# A minibinder for a bacterial ArsR family transcriptional regulator

The starting design is a 93-residue minibinder that lays its third and fourth helices across a mostly helical face of a bacterial ArsR family transcriptional regulator.

Target sequence: MDAAASALRALADPSRRRILTVVRDRPVAVGDIAEQVGMSQQAVSHHLRVLRDSGLVTEQRDRTRHLYVVRTDGLSAVREYLDDFWPAHLRALKSAAEASRG

Starting binder: SKKKIKKLIENFDPDNLDEFFQRVDLAGDEEAGGGGSPDTVADAVLFRIDVIEELLKYLRKTGDVIAAIDFKFSLIDFLDDLRDEFYEELRNQ

Computed backbone of the complex, before any changes:
Amino acid sequence: MDAAASALRALADPSRRRILTVVRDRPVAVGDIAEQVGMSQQAVSHHLRVLRDSGLVTEQRDRTRHLYVVRTDGLSAVREYLDDFWPAHLRALKSAAEASRG
Amino acid sequence: SKKKIKKLIENFDPDNLDEFFQRVDLAGDEEAGGGGSPDTVADAVLFRIDVIEELLKYLRKTGDVIAAIDFKFSLIDFLDDLRDEFYEELRNQ
């Protein structure tokens, strides 16, 4: 719960979700991320710190560069939480709508 | 309507969720026939729920976890609005 709550707060920011798309399939350096998402390197570095602290990205070193890539287990935890969240809300509304059909 | 749902999902753009929801709303209103009776209100709601359920299945099959998470965050406001509209429409009967 605490880990999932932290990751959910991190993902509420659309800019951080865009950054995750960039670093999903391979490690990417901060400068390349900044170029792809149209943000300053300072802003991207701040977002990456939040994502790392929330368990959603991991840092890899390539000689002198810091590269970032998605942590798949972190994303799966958030997906699992959201998958548990929606069925009850959808079921309740669906049942109410079906019952109102006369 | 399965055909209509399939077409909406084929045109899904994860980078423009507001437009997607607008298209879903328009399609739901067409399916309901635009009346104000309980049956048309329910049909509009049920169509939207059907689209949401099918899109979630589609996103799971494609393995695009980020798009699925993005969509699920956008559902919070959409479903709250849909639920409020549904009960308001029923109350006005």
């Amino acid at each position: 719960m605490d880990a999932a709550a932290s990751a959910l707060r991190a993902l509420a920011d659309p800019s951080r979700r865009r950054i995750l798309t960039v670093v999903r399939d391979r490690p990417v350096a901060v400068g390349d991320i900044a170029e792809q998402v149209g943000m300053s390197q300072q802003a991207v570095s701040h977002h990456l710190r939040v994502l790392r602290d929330s368990g959603l990205v991991t840092e890899q070193r390539d000689r002198t560069r810091h590269l970032y890539v998605v942590r798949t287990d972190g994303l799966s935890a958030v997906r699992e939480y959201l998958d548990d969240f929606w069925p009850a809300h959808l079921r309740a509304l669906k049942s109410a709508a079906e019952a109102s059909r006369g | 309507s399965k055909k209509k749902i399939k077409k909406l999902i084929e045109n899904f753009d994860p980078d423009n969720l507001d437009e997607f929801f607008q298209r879903v709303d328009l399609a739901g209103d067409e399916e309901a026939g635009g009346g104000g009776s309980p049956d048309t209100v329910a049909d509009a709601v049920l169509f939207r729920i059907d689209v949401i359920e099918e899109l979630l299945k589609y996103l799971r099959k494609t393995g695009d976890v980020i798009a699925a998470i993005d969509f699920k965050f956008s559902l919070i406001d959409f479903l709250d609005d849909l639920r409020d509209e549904f009960y308001e429409e029923l109350r006005n009967q």

Binder helix 3 follows the target's C-terminal stretch, including L90, L93, K94, A97 and R101. Helix 4 runs from a hydrophobic patch around target L11, L75 and V78, past W86, to S100. Salt bridges to target R17, R24, D83, K94 and R101 flank this packing.

All structures and binding effects described here are computed predictions, and none is measured. Each mutant is compared with the parent, the best design at that point, and every change is in the binder.

## Helix 3 and the target's C-terminal stretch

With A42N, the modelled interface deteriorates. The parent's alanine sits against target A97 and R101, whereas the mutant cannot be placed reliably on the target. A larger, polar amide probably fits poorly where a methyl group lets the helices approach closely.

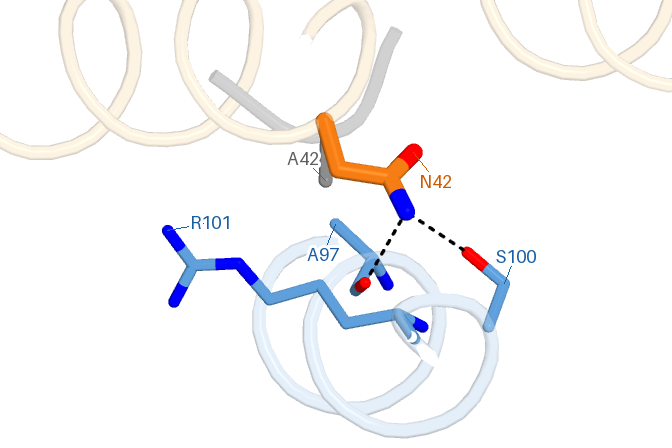
A42N beside target A97, S100 and R101, with the old side chain gray, the new one orange and target residues blue. Only one of the repeated predictions is pictured each time, with dashes for its possible hydrogen bonds; the text follows the consensus of the predictions, so the two can differ.

D50R leaves the modelled interface about the same. The aspartate only grazes target K94, and the arginine finds no lasting partner, so reversing the charge seems to sacrifice little. The parent stays.

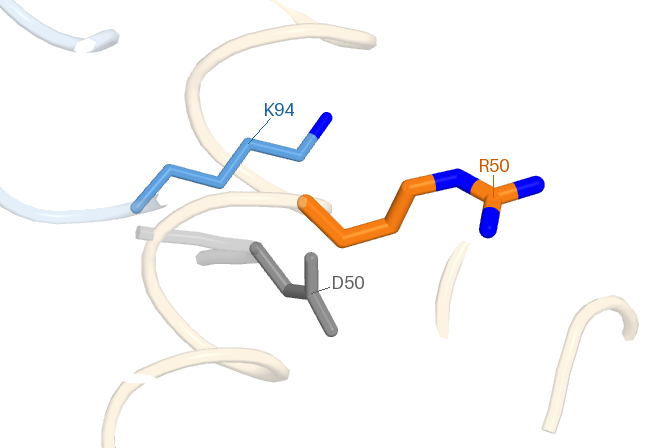
D50R near target K94.

V51T also makes no appreciable difference and is not kept. Neither valine nor threonine holds a contact with the target from this helix 3 position.

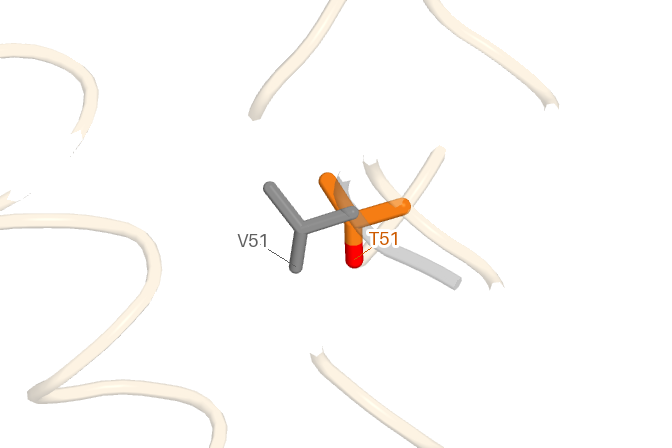
V51T, with no target residue close enough to be drawn.

## The hydrophobic face and its borders

I69T makes the modelled interface deteriorate. From helix 4, the isoleucine nestles among target L11, L75 and V78, while the threonine mutant has no dependable binding pose. A shorter side chain with a hydroxyl presumably fills this nonpolar patch poorly.

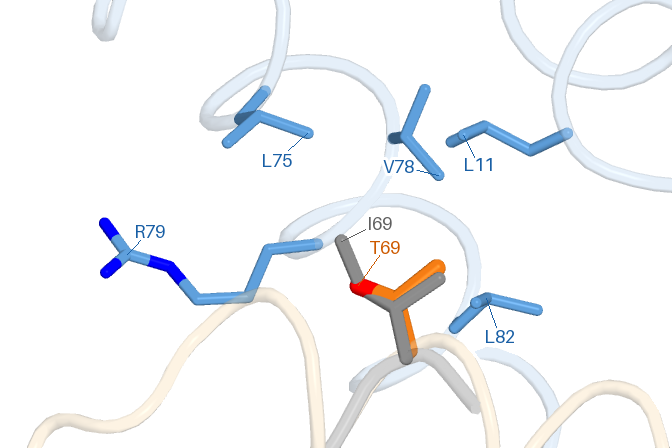
I69T among target L11, L75, V78, R79 and L82.

The modelled interface holds level with E53S. Helix 3 gives up its salt bridge to target K94, and the serine just brushes target L90. Elsewhere, binder R60 gains packing against target D83 and binder F73 loses target L82. The bridge appears dispensable, but the parent is retained.

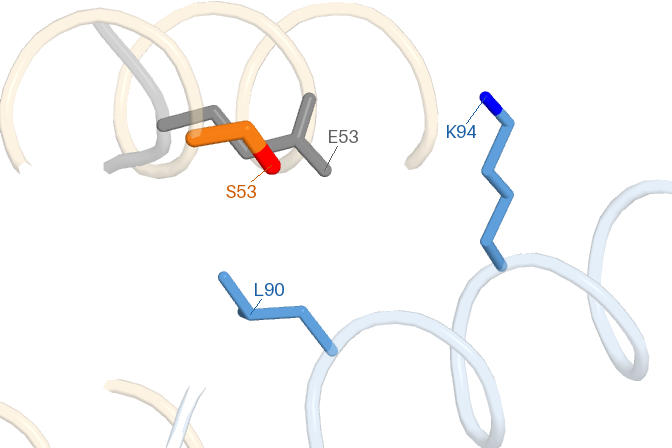
E53S with target L90 and K94.

Under I49D/I66F/K72M/L75V, the modelled interface deteriorates sharply, and no reliable pose remains. In the parent, binder I49 lies on target L93 and K94, and binder I66 on target L20, R24 and L75. Binder K72 and L75 both meet target W86, with the lysine also reaching target L82 and D83. Burying an aspartate at position 49 is a plausible cost, but the four changes cannot be separated.

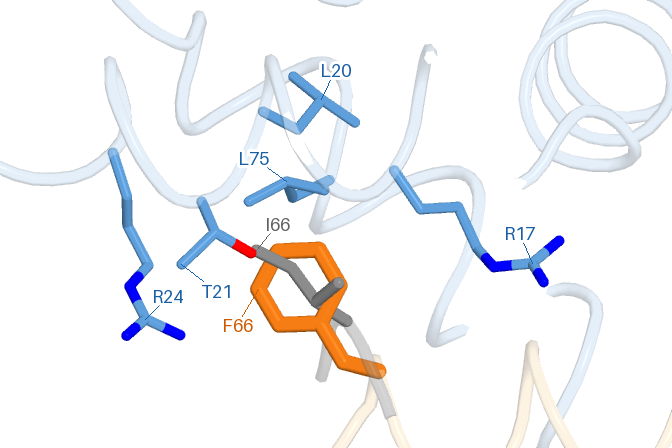
I66F among target R17, L20, T21, R24 and L75.

L90K has little net effect and is set aside. Near the end of helix 4, the leucine rests on target S100, which the lysine hardly reaches. This peripheral contact seems to matter little.

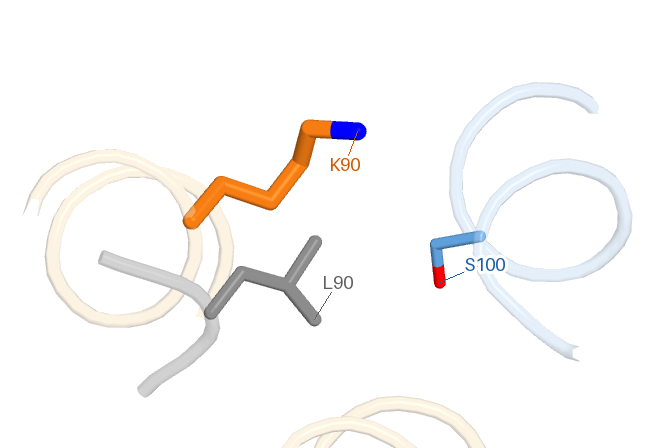
L90K next to target S100.

F73Y leaves the modelled interface essentially unchanged. The tyrosine preserves packing with target L11, A12 and L82, adds target R17, and hydrogen-bonds to the backbone of target L8. These added contacts bring no evident benefit, and phenylalanine stays.

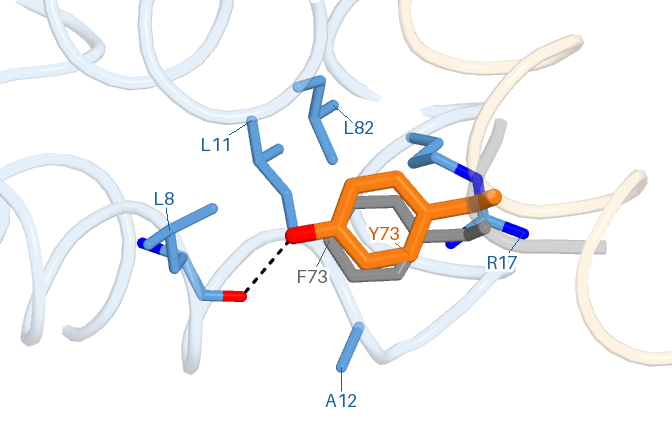
F73Y surrounded by target L8, L11, A12, R17 and L82.

## Along the target from L82 to the C terminus

D39Q/A42M/D43E/L46M causes a large deterioration of the modelled interface. In the parent, binder D39 hydrogen-bonds to the backbone of target G102, and binder D43 pairs with target R101. Binder A42 and L46 together cover target K94, A97, E98 and R101. The mutant has no trustworthy pose. Crowding at position 42 would agree with A42N, although the loss of the acidic groups could also contribute.

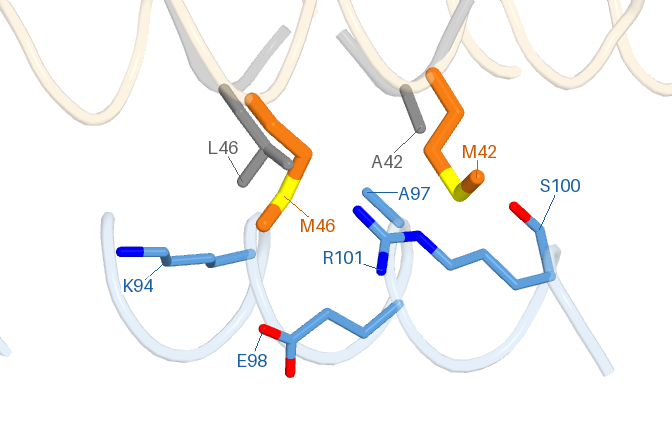
L46M and A42M facing target K94, A97, E98, S100 and R101.

With K72Q, the modelled interface improves, and this mutant becomes the parent. Glutamine keeps the packing against target L82 and W86 but drops the salt bridge to target D83, against which binder R60 now packs. Binder I69 loses target L75, and binder F73 loses target L82. The contacts alone do not explain the gain, though a neutral side chain may be easier to bury beside leucine and tryptophan.

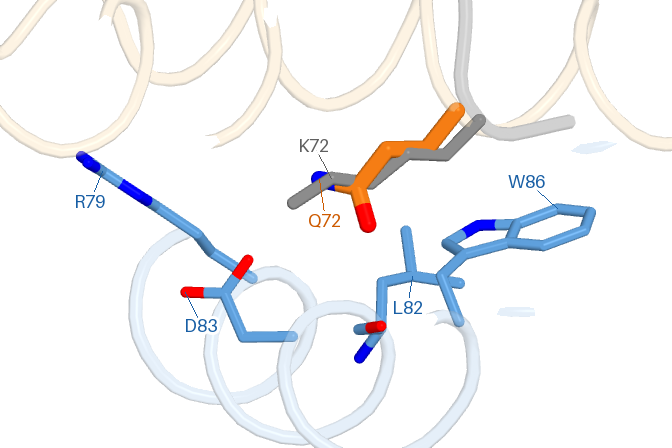
K72Q with target R79, L82, D83 and W86.

I9V/V45T neither helps nor harms the modelled interface noticeably, so the parent stands. Position 9, in helix 1, has no stable target contact either way. At position 45, threonine resembles valine in shape and keeps its contacts with target L93 and A97. Binder F86 picks up target L93.

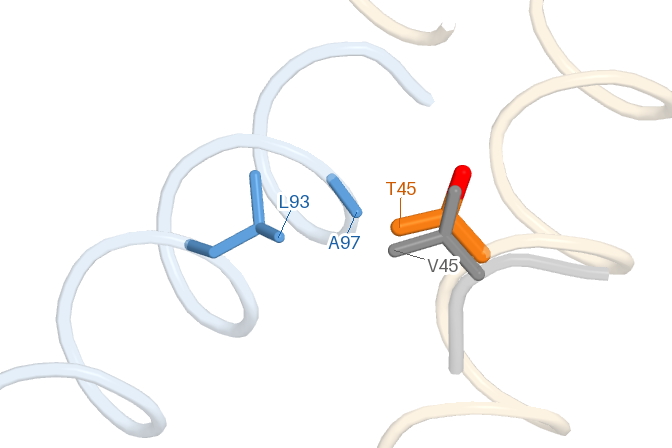
V45T against target L93 and A97.

For I52V/F86I, the modelled interface is again about level. Valine still reaches target L90, while position 86 keeps target A96 and A97 and trades S100 for L93. Neighbouring contacts shift both ways: binder P38, L79 and Q93 gain some, while binder A42, V45 and R60 lose some. These may offset each other, and neither change is kept.

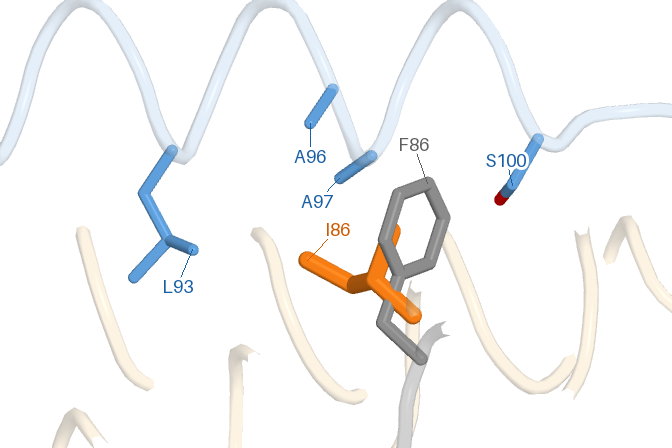
F86I with target L93, A96, A97 and S100.

The modelled interface deteriorates with D43W/L90Y. Tryptophan lies against target R101 where aspartate formed a salt bridge, and tyrosine keeps the contact with target S100. Binder L46 gains target R101, but binder A42, V45 and F73 lose target A97, L93 and L8, respectively. Either the lost charge pair or the added bulk could be responsible.

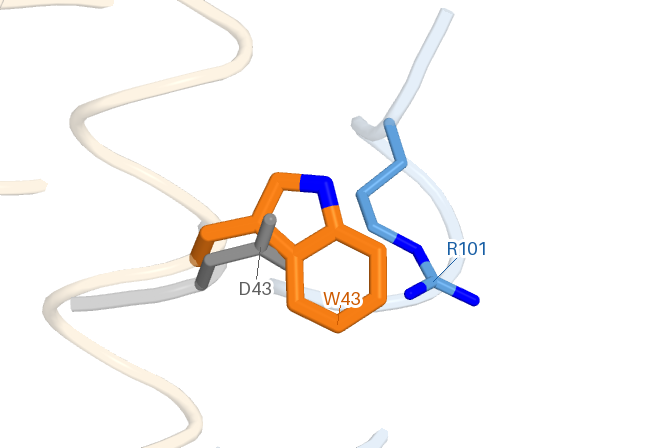
D43W beside target R101.

## Around target W86

L46G/L79Y improves the modelled interface greatly, and both changes are carried forward. Glycine gives up the leucine's contacts with target K94, A97 and E98. Tyrosine retains target W86 and L90, extends to H89 and L93, and hydrogen-bonds to the H89 backbone.

Helix 3 adjusts too. Binder I49 and E53 now meet target L90, and binder D39 gains a backbone hydrogen bond to target R101, while the salt bridges from binder E53 and R60 disappear. The tyrosine's broad ring and anchored hydroxyl offer a likely explanation, but removing bulk at position 46 may also help the helices settle. Neither change is tested alone.

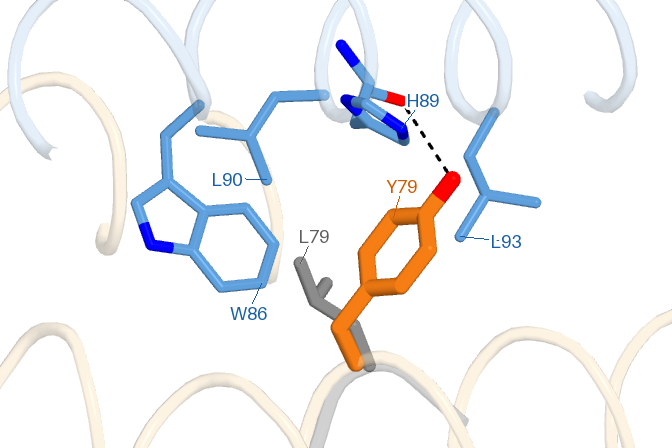
L79Y among target W86, H89, L90 and L93.

After L56F/R83Y, the modelled interface deteriorates severely, and the parent is kept. Phenylalanine presses on target W86 and L90, which the leucine only skimmed, while tyrosine largely loses the arginine's contact with target L93. Binder R60 regains its bridge to target D83 but approaches the like-charged target R79. The new contacts from binder D39 and E53 vanish. Crowding and repulsion may both contribute, though neither change can be singled out.

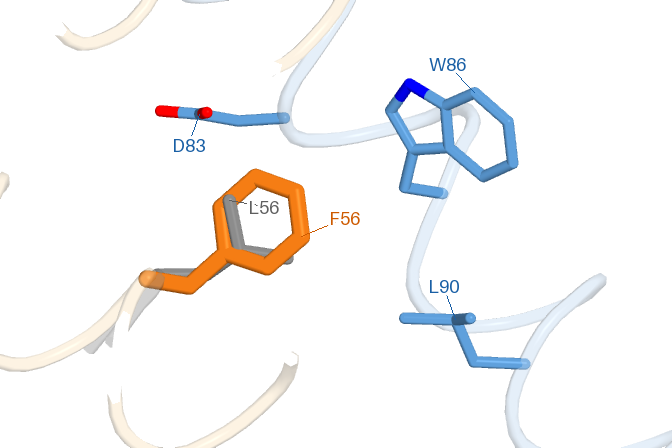
L56F with target D83, W86 and L90.

## The edge near target R17 and R24

With Q22A/I66L/Q72M/S74E, the modelled interface improves, and all four changes are kept. Position 22, in helix 2, has no lasting target contact before or after. Leucine at 66 keeps target L20, R24 and L75 and adds T21. Glutamate at 74 turns a glancing contact with target R17 into a salt bridge.

Methionine at 72 replaces the glutamine's hydrogen bond to target D83, present in this parent, with packing. It still lies against target L82 and W86 and keeps a backbone hydrogen bond to W86. Its acceptance here suggests that methionine alone does not explain the earlier loss with I49D/I66F/K72M/L75V. Charge pairing and broader packing may both help, but the gain belongs to the set.

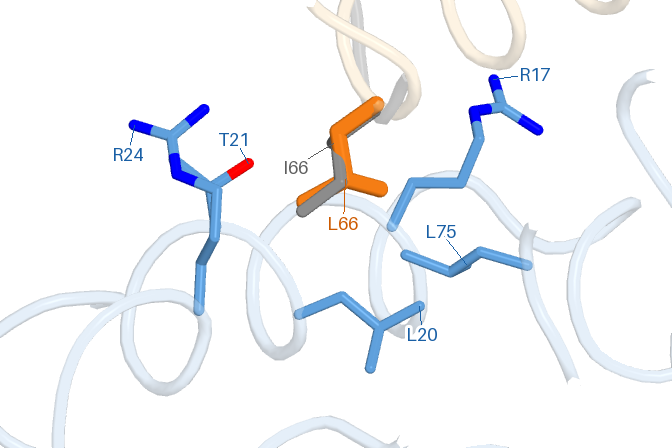
I66L among target R17, L20, T21, R24 and L75.

## What this target wants from a binder

The best design carries Q22A/L46G/I66L/K72M/S74E/L79Y. Its interface is confidently predicted and, as modelled, much improved over the start.

Final binder: SKKKIKKLIENFDPDNLDEFFARVDLAGDEEAGGGGSPDTVADAVGFRIDVIEELLKYLRKTGDVLAAIDFMFELIDFYDDLRDEFYEELRNQ

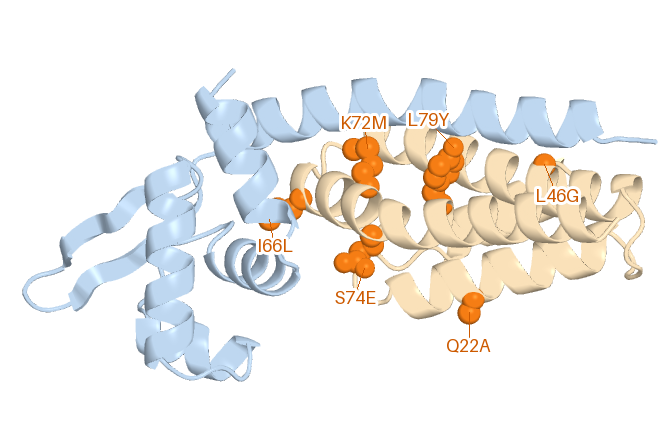
The whole final complex, with the target pale blue, the binder pale orange and side chains that differ from the start as orange spheres.

The predictions favor a continuous nonpolar face across two helices. Binder L66, I69 and F73 cover the region around target L11, L20, L75 and V78, while binder V45, I49 and F86 follow the target from L90 to S100. Between them, target W86 is best served by an uncharged side chain at binder position 72 and by tyrosine at 79, seen together with glycine at 46.

At the borders, the favored design sets acids against target arginines: binder D43 with R101, D64 with R24, and D70 and E74 with R17. Binder positions 50, 51, 53 and 90 tolerate the single changes tried.

The predictions argue against enlarging binder A42 or placing a small polar residue at 69. Less certainly, because the changes come in groups, they disfavor a charge at 49 and aromatic pairs at 43 and 90 or at 56 and 83. An added contact alone does not ensure better predicted binding.